# Side chain by side chain: a minibinder for a HIT domain-containing protein

The target is a HIT domain-containing protein.

Target sequence: MVEMGREAQGYASAMGLSKPAAAGPLKFGKFDLDPSQVFFASDAGLSLAIVNLKPLVPGHVMVIPRRVAPRMGELTAEELEDLWRTVRHVQGVVQEFHGASCATLGVQDGKDAGQSVPHVHVHILPVHGARSSL

Starting minibinder: SPLEELEKLLTVLTEEEREEFIKAFKEEDYMRASEIFRRGASRSEDGPELFSKLLLALILIKEEVLYGQ

Backbone model:
Amino acid sequence: MVEMGREAQGYASAMGLSKPAAAGPLKFGKFDLDPSQVFFASDAGLSLAIVNLKPLVPGHVMVIPRRVAPRMGELTAEELEDLWRTVRHVQGVVQEFHGASCATLGVQDGKDAGQSVPHVHVHILPVHGARSSL
Amino acid sequence: SPLEELEKLLTVLTEEEREEFIKAFKEEDYMRASEIFRRGASRSEDGPELFSKLLLALILIKEEVLYGQ
Repeated sequence: MVEMGREAQGYASAMGLSKPAAAGPLKFGKFDLDPSQVFFASDAGLSLAIVNLKPLVPGHVMVIPRRVAPRMGELTAEELEDLWRTVRHVQGVVQEFHGASCATLGVQDGKDAGQSVPHVHVHILPVHGARSSL
Repeated sequence: SPLEELEKLLTVLTEEEREEFIKAFKEEDYMRASEIFRRGASRSEDGPELFSKLLLALILIKEEVLYGQ
């Protein structure tokens, strides 16, 4: 099993962070986040990056708005903009950390699309291209 | 359903690969399961597309396992 705190610390270090990722209550839907899962908080304080509990690939992480907003359409313009800037930044970090040439990004927006937690979350899944030498 | 989609995707694997995948999947070792599939699917021209479909199916299944009621 991959240790969440060690993985999160690795990404935080790669991002040049030395302080705790975030202060105050941390939620993913109704669930309390273990602070050790959080490796980045955006400068505006509107987005968090967290490691996955059971990752599908090395570097499988998520970016979420700090506010428990169930749907993409409920984000303010500032929240939406901050979210995707954070996604782009975090994607670059985890791809470089794992030597991955590509990433799959995924959002299930709504229960009928397969959203199990009513909180916007963008999956980042680093993958190697078919022609990658490693 | 995600499980039905997963079953269809596994048909691209050899019997040995499927057995290893299912063992990893039942252990909730989704990273190992994903890697078994990626390697087996790489024999197909459609490997990258099949892997993307696998990742989506596993996201849906895993989130329900972790966060479902």

Every structure and binding effect described here is computed, and none is measured.

## Helices 3 and 4 along the target's K54 loop

Q: What does K62Q do in the binder's helix 4?

A: It is computed to be neutral against the incumbent, the best design so far, which only a favorable variant replaces. K62 hydrogen-bonds to target N52 and rests against target K54 and L56. Glutamine trades these for a hydrogen bond to the K54 backbone, so lysine seems dispensable.

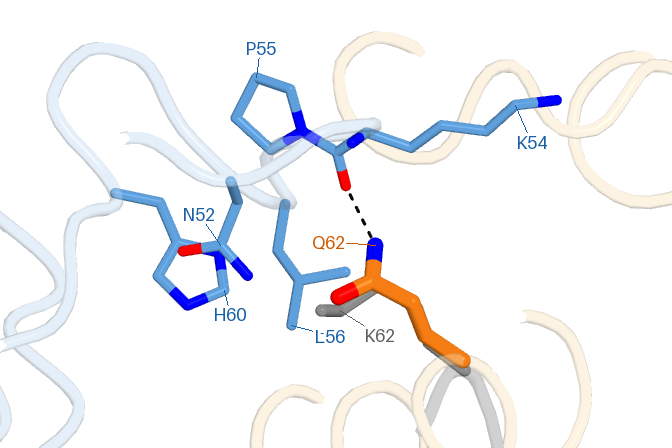
K62Q with target N52, K54 and L56; in close-ups the old side chain is gray, the new one orange and target residues blue. Throughout, dashed lines are the polar contacts of just the one model drawn; the discussion ignores those that don't recur across predictions.

Q: How do F51P and E64A fare together in helix 4?

A: The pair is computed to be strongly unfavorable, with no reliable pose. In the incumbent, F51 contacts target V127 and E64 hydrogen-bonds to target S116. Proline may disrupt the helix, though neither change is tested alone.

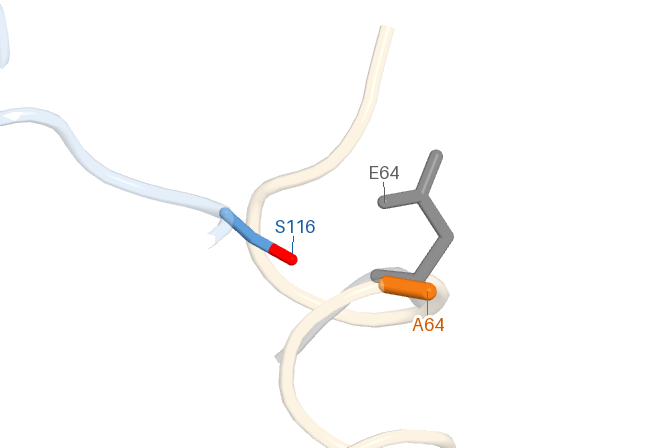
E64A beside target S116.

Q: What about M31L in helix 3, with I59T in helix 4?

A: This variant is computed to be unfavorable. Leucine keeps methionine's contacts with target P55, V57 and P58 but loses target L56. Threonine still meets target H123 with less nonpolar surface, while binder L55 loses target L125. Thinner packing may be the cost.

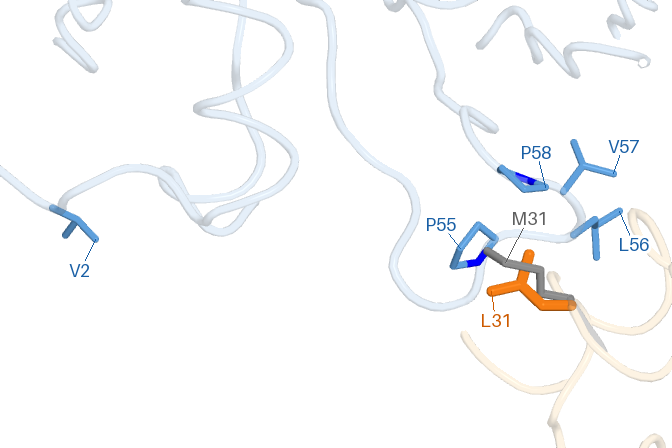
M31L with target P55, L56, V57 and P58.

Q: What follows from E28K, in the binder loop before helix 3?

A: The charge reversal is computed to be unfavorable. Both side chains touch target K54, but only glutamate forms a salt bridge with it. Replacing that attraction with neighboring positive charges probably explains the result.

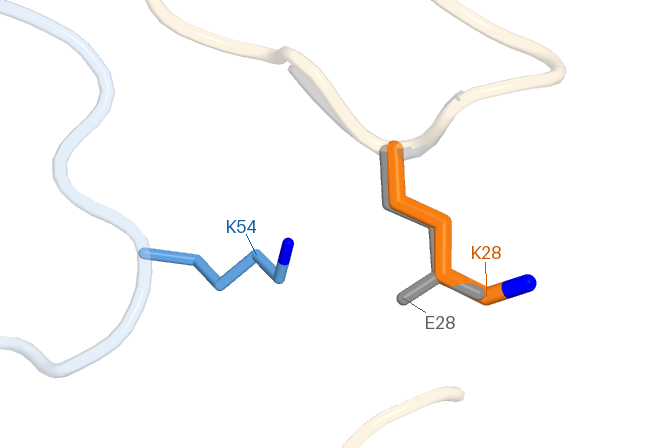
E28K beside target K54.

## The target's strands and neighboring loops

Q: How does helix 4 take I59R with L66Y?

A: Together they are computed to be unfavorable. Arginine keeps target H123, reaches target L56 and hydrogen-bonds to target Q108, but binder E63 loses its hydrogen bond to H123. Tyrosine keeps target K54 and loses target L53. Either change could be responsible.

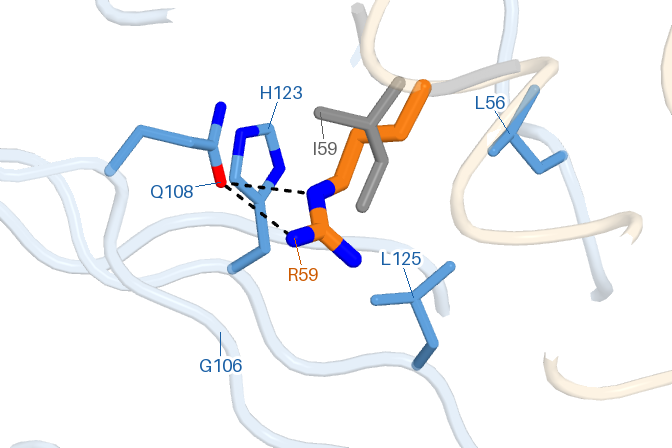
I59R with target L56, Q108 and H123.

Q: What happens with M31F and I59A?

A: The combination is computed to be very unfavorable. Phenylalanine holds target V57 and P58 but gives up P55 and L56, while alanine offers target H123 only a methyl group. New binder contacts with target T104 suggest a shifted, poorer fit.

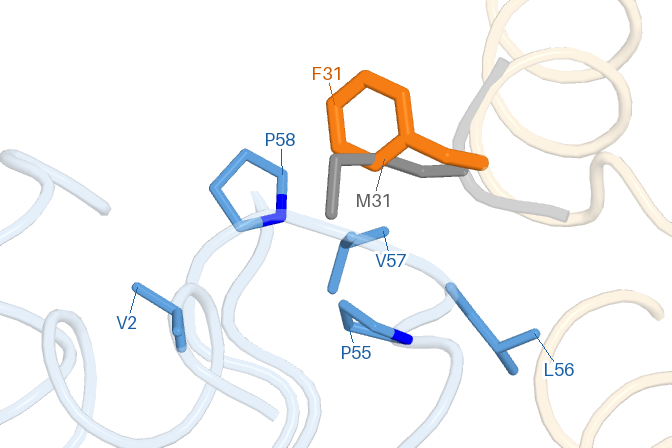
M31F with target P55, L56, V57 and P58.

Q: And S34D in helix 3, alongside L55F in helix 4?

A: This variant is computed to be strongly unfavorable and yields no trustworthy pose. Binder S34 normally hydrogen-bonds to the backbone of target L56, and binder L55 nestles against target L56 and L125. Aspartate lacks serine's hydroxyl and phenylalanine adds bulk, so either might spoil the fit.

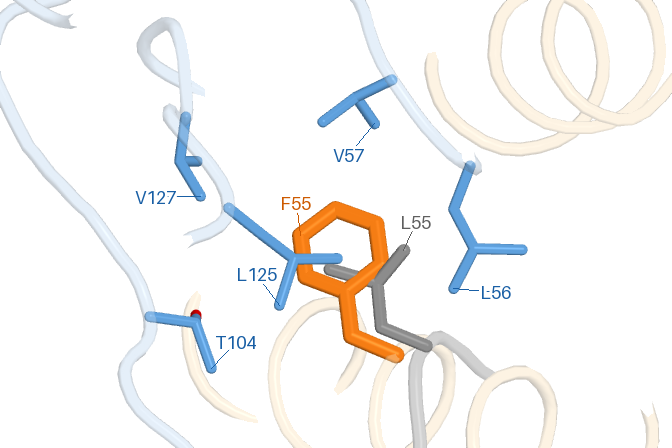
L55F with target L56, L125 and V127.

Q: What does L66W do near the end of helix 4?

A: Tryptophan is computed to be unfavorable. It contacts target N52 and L56, where leucine had target L53 and K54. Binder K62 loses its own contacts with N52, K54 and L56, suggesting that the large ring displaces it.

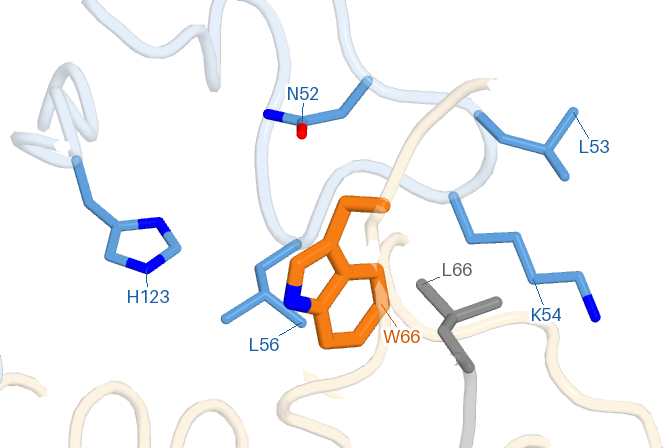
L66W with target N52, L53, K54 and L56, the old binder overlaid on the new pose.

## The rim and the nonpolar center

Q: What comes of R38Q in helix 3 with E64R in helix 4?

A: The pair is computed to be favorable, and both changes enter the incumbent. R38 has no stable target contact, whereas glutamine grazes target V127 and H128. Arginine at 64 only brushes target S116, giving up glutamate's hydrogen bond. These contacts explain neither the gain nor which change supplies it.

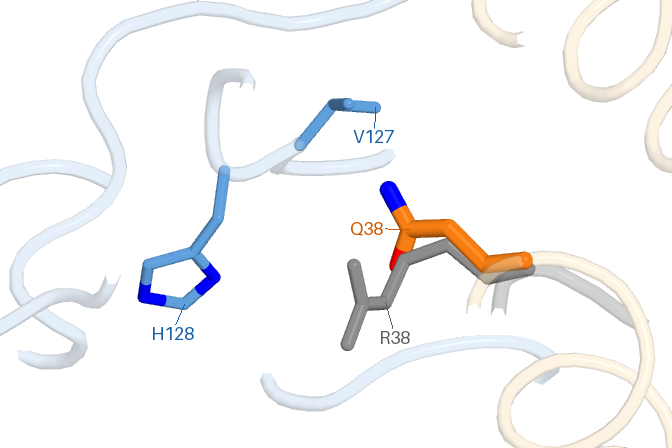
R38Q beside target V127 and H128.

Q: How do L55M and Y67E compare with the new incumbent?

A: They are computed to be very unfavorable. Methionine retains target L56 and L125 and adds V57. Glutamate abandons tyrosine's packing against target F28, F31 and V117, and merely skims target K111 and S116. Losing that aromatic cluster is the likelier cause, although binder contacts with target P55, V127 and K54 also suffer.

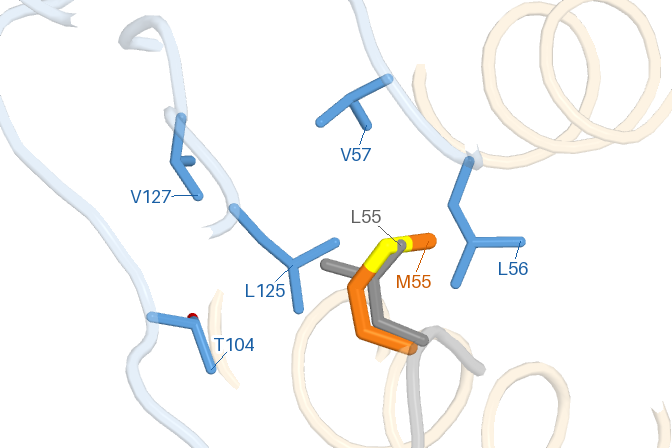
L55M with target L56, V57 and L125.

Q: Does R39N in helix 3 matter?

A: It is computed to be neutral and is not kept. Arginine has no lasting target contact, while asparagine hydrogen-bonds to the backbone of target R131. A bond at the rim may gain little over bonding to water.

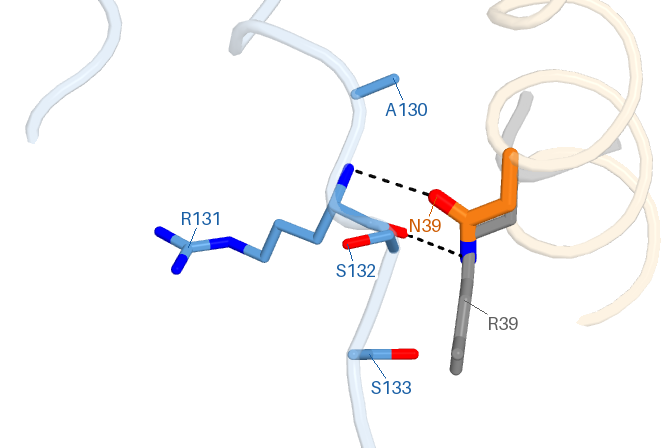
R39N beside target R131.

Q: What does K62S do in helix 4?

A: Serine is computed to be favorable and joins the incumbent. It gives up lysine's hydrogen bond to target N52 and packing on target K54 and L56, leaving only a light touch on L56. With the mid-sized glutamine neutral earlier, a small residue may relieve crowding.

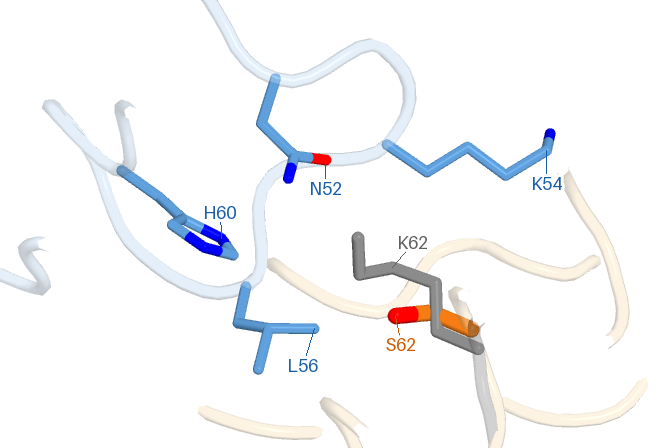
K62S with target N52, K54 and L56.

Q: What is the effect of L55A?

A: Trimming this binder leucine is computed to be unfavorable. Alanine scarcely reaches target L56 and L125, and binder F51 slips from target V127 to V57. Leucine appears to fill a nonpolar space that a methyl group cannot.

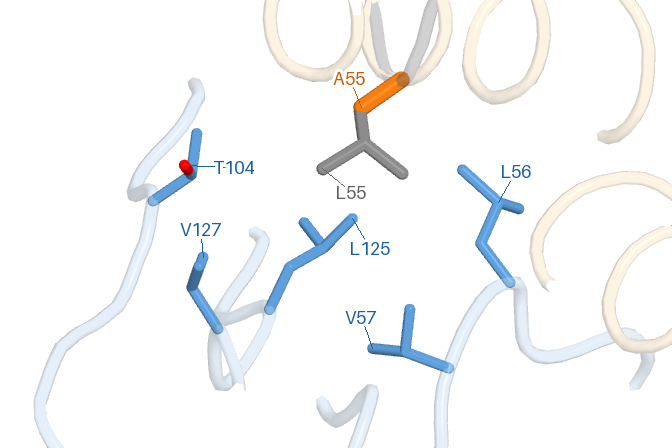
L55A with target L56, V57, L125 and V127.

Q: How about F51M and V65K, both in helix 4?

A: This pair is computed to be unfavorable. F51 lies against target V127 and V65 against target K54, and neither replacement holds a stable contact. Lost packing or repulsion between lysines could contribute.

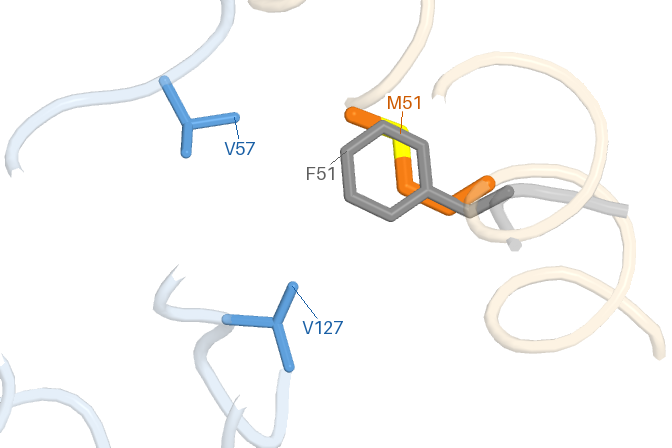
F51M with target V57 and V127.

Q: What happens when M31L is paired with L60I in helix 4?

A: The result is computed to be neutral, so the incumbent stands. Leucine preserves the backbone hydrogen bond to target P55 and the packing along target P55 through P58. Isoleucine keeps target G114 but loses Q108. This hints that I59T drove the earlier M31L result, though the backgrounds differ.

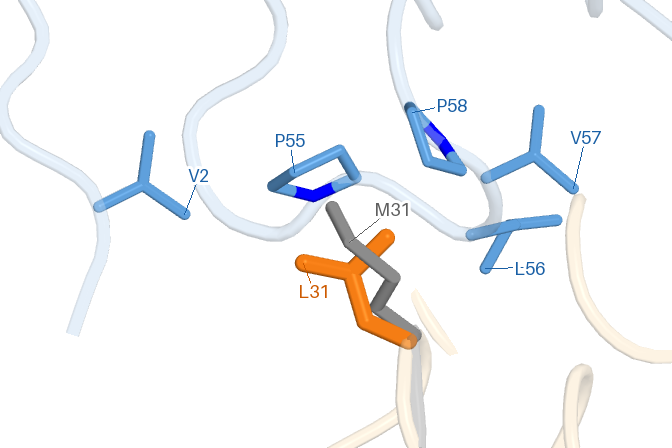
M31L with target P55, L56, V57 and P58.

## Helix 4 and its polar and nonpolar neighbors

Q: What does S62F do?

A: The change is computed to be strongly unfavorable. Where serine only grazes target L56, phenylalanine presses against target N52, K54, L56, H60 and H123. Meanwhile binder L55 loses target L56 and L125, and binder L66 loses target L53. The ring seems to wedge the surfaces apart despite its own extra contacts.

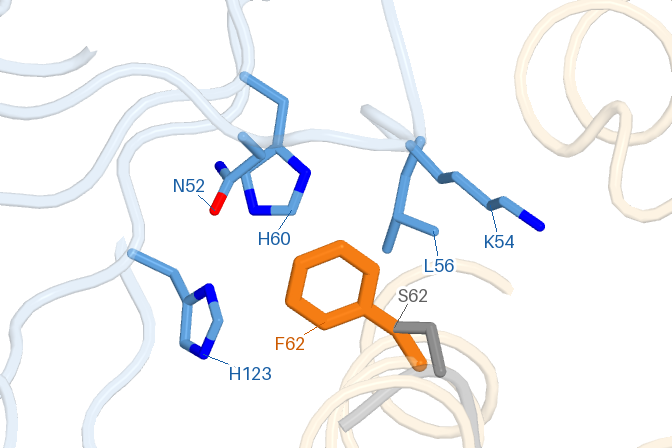
S62F with target N52, K54, L56, H60 and H123.

Q: How does L66M fare?

A: It is computed to be neutral, and leucine stays. Methionine, similarly sized and nonpolar, makes the same contacts with target L53 and K54.

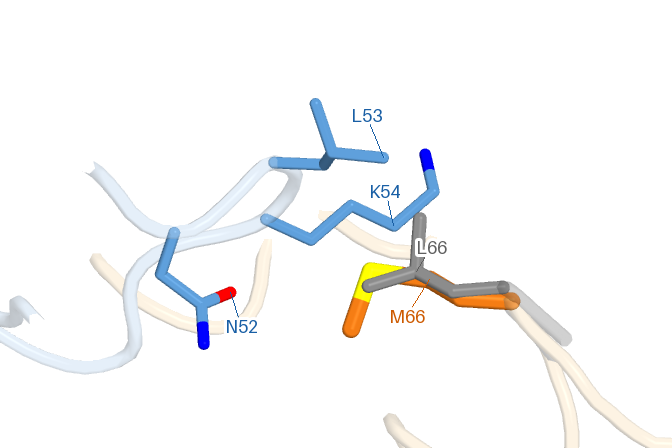
L66M beside target L53 and K54.

Q: What about R39K in helix 3 with L56V in helix 4?

A: These changes are computed to be neutral and are not adopted. Lysine brushes target S133, where arginine has no steady partner, and valine loses binder L56's faint contact with target Q108. Both positions look peripheral.

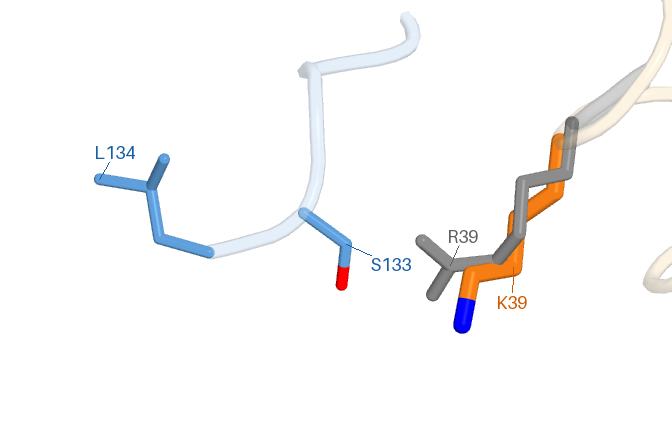
R39K beside target S133.

Q: What is the outcome of L66F?

A: Phenylalanine is computed to be unfavorable. It loses leucine's packing on target L53 and K54 and finds no stable substitute. Every aromatic tried here loses L53, suggesting that the site suits an aliphatic chain.

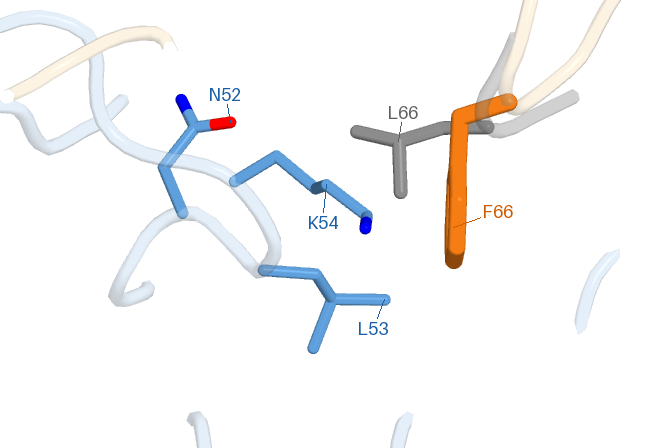
L66F with target N52, L53 and K54.

## What this target wants

The best design carries R38Q, K62S and E64R. It is computed to be favorable relative to the start, with a confidently predicted interface.

Final sequence: SPLEELEKLLTVLTEEEREEFIKAFKEEDYMRASEIFQRGASRSEDGPELFSKLLLALILISERVLYGQ

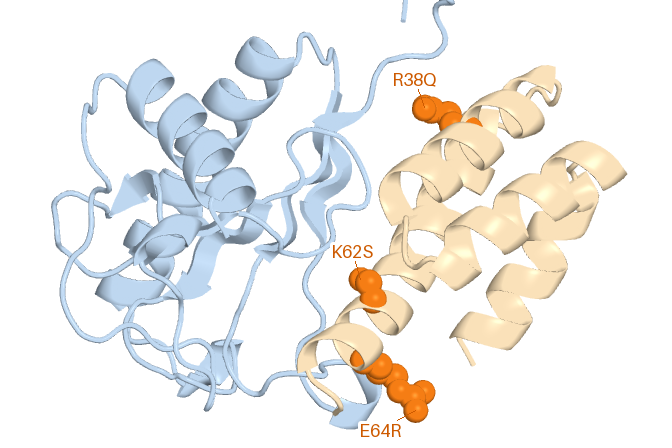
The final complex, with the target pale blue, the binder pale orange and side chains that differ from the start as orange spheres.

The predictions favor nonpolar packing along the target's L53 to P58 loop and nearby strands. On the binder, that means leucine at 55 against target L56 and L125, leucine or methionine at 31 and 66, and a small residue such as serine at 62. Binder F51, I59, V65 and Y67 also look worth keeping, though they are changed only in pairs. Y30, L58 and L60 complete the packing.

Among polar contacts, the predictions favor an acid at binder position 28 facing target K54. The best design also retains hydrogen bonds from binder S34 to the target's L56 backbone and from binder E63 to target H121 and H123. Binder Q38 and R64 are favored as a pair, while position 39 appears tolerant.

The predictions argue against aromatic rings at binder positions 62 and 66, lysine at 28 and alanine at 55. Proline within helix 4 and an acid in place of Y67 are also suspect.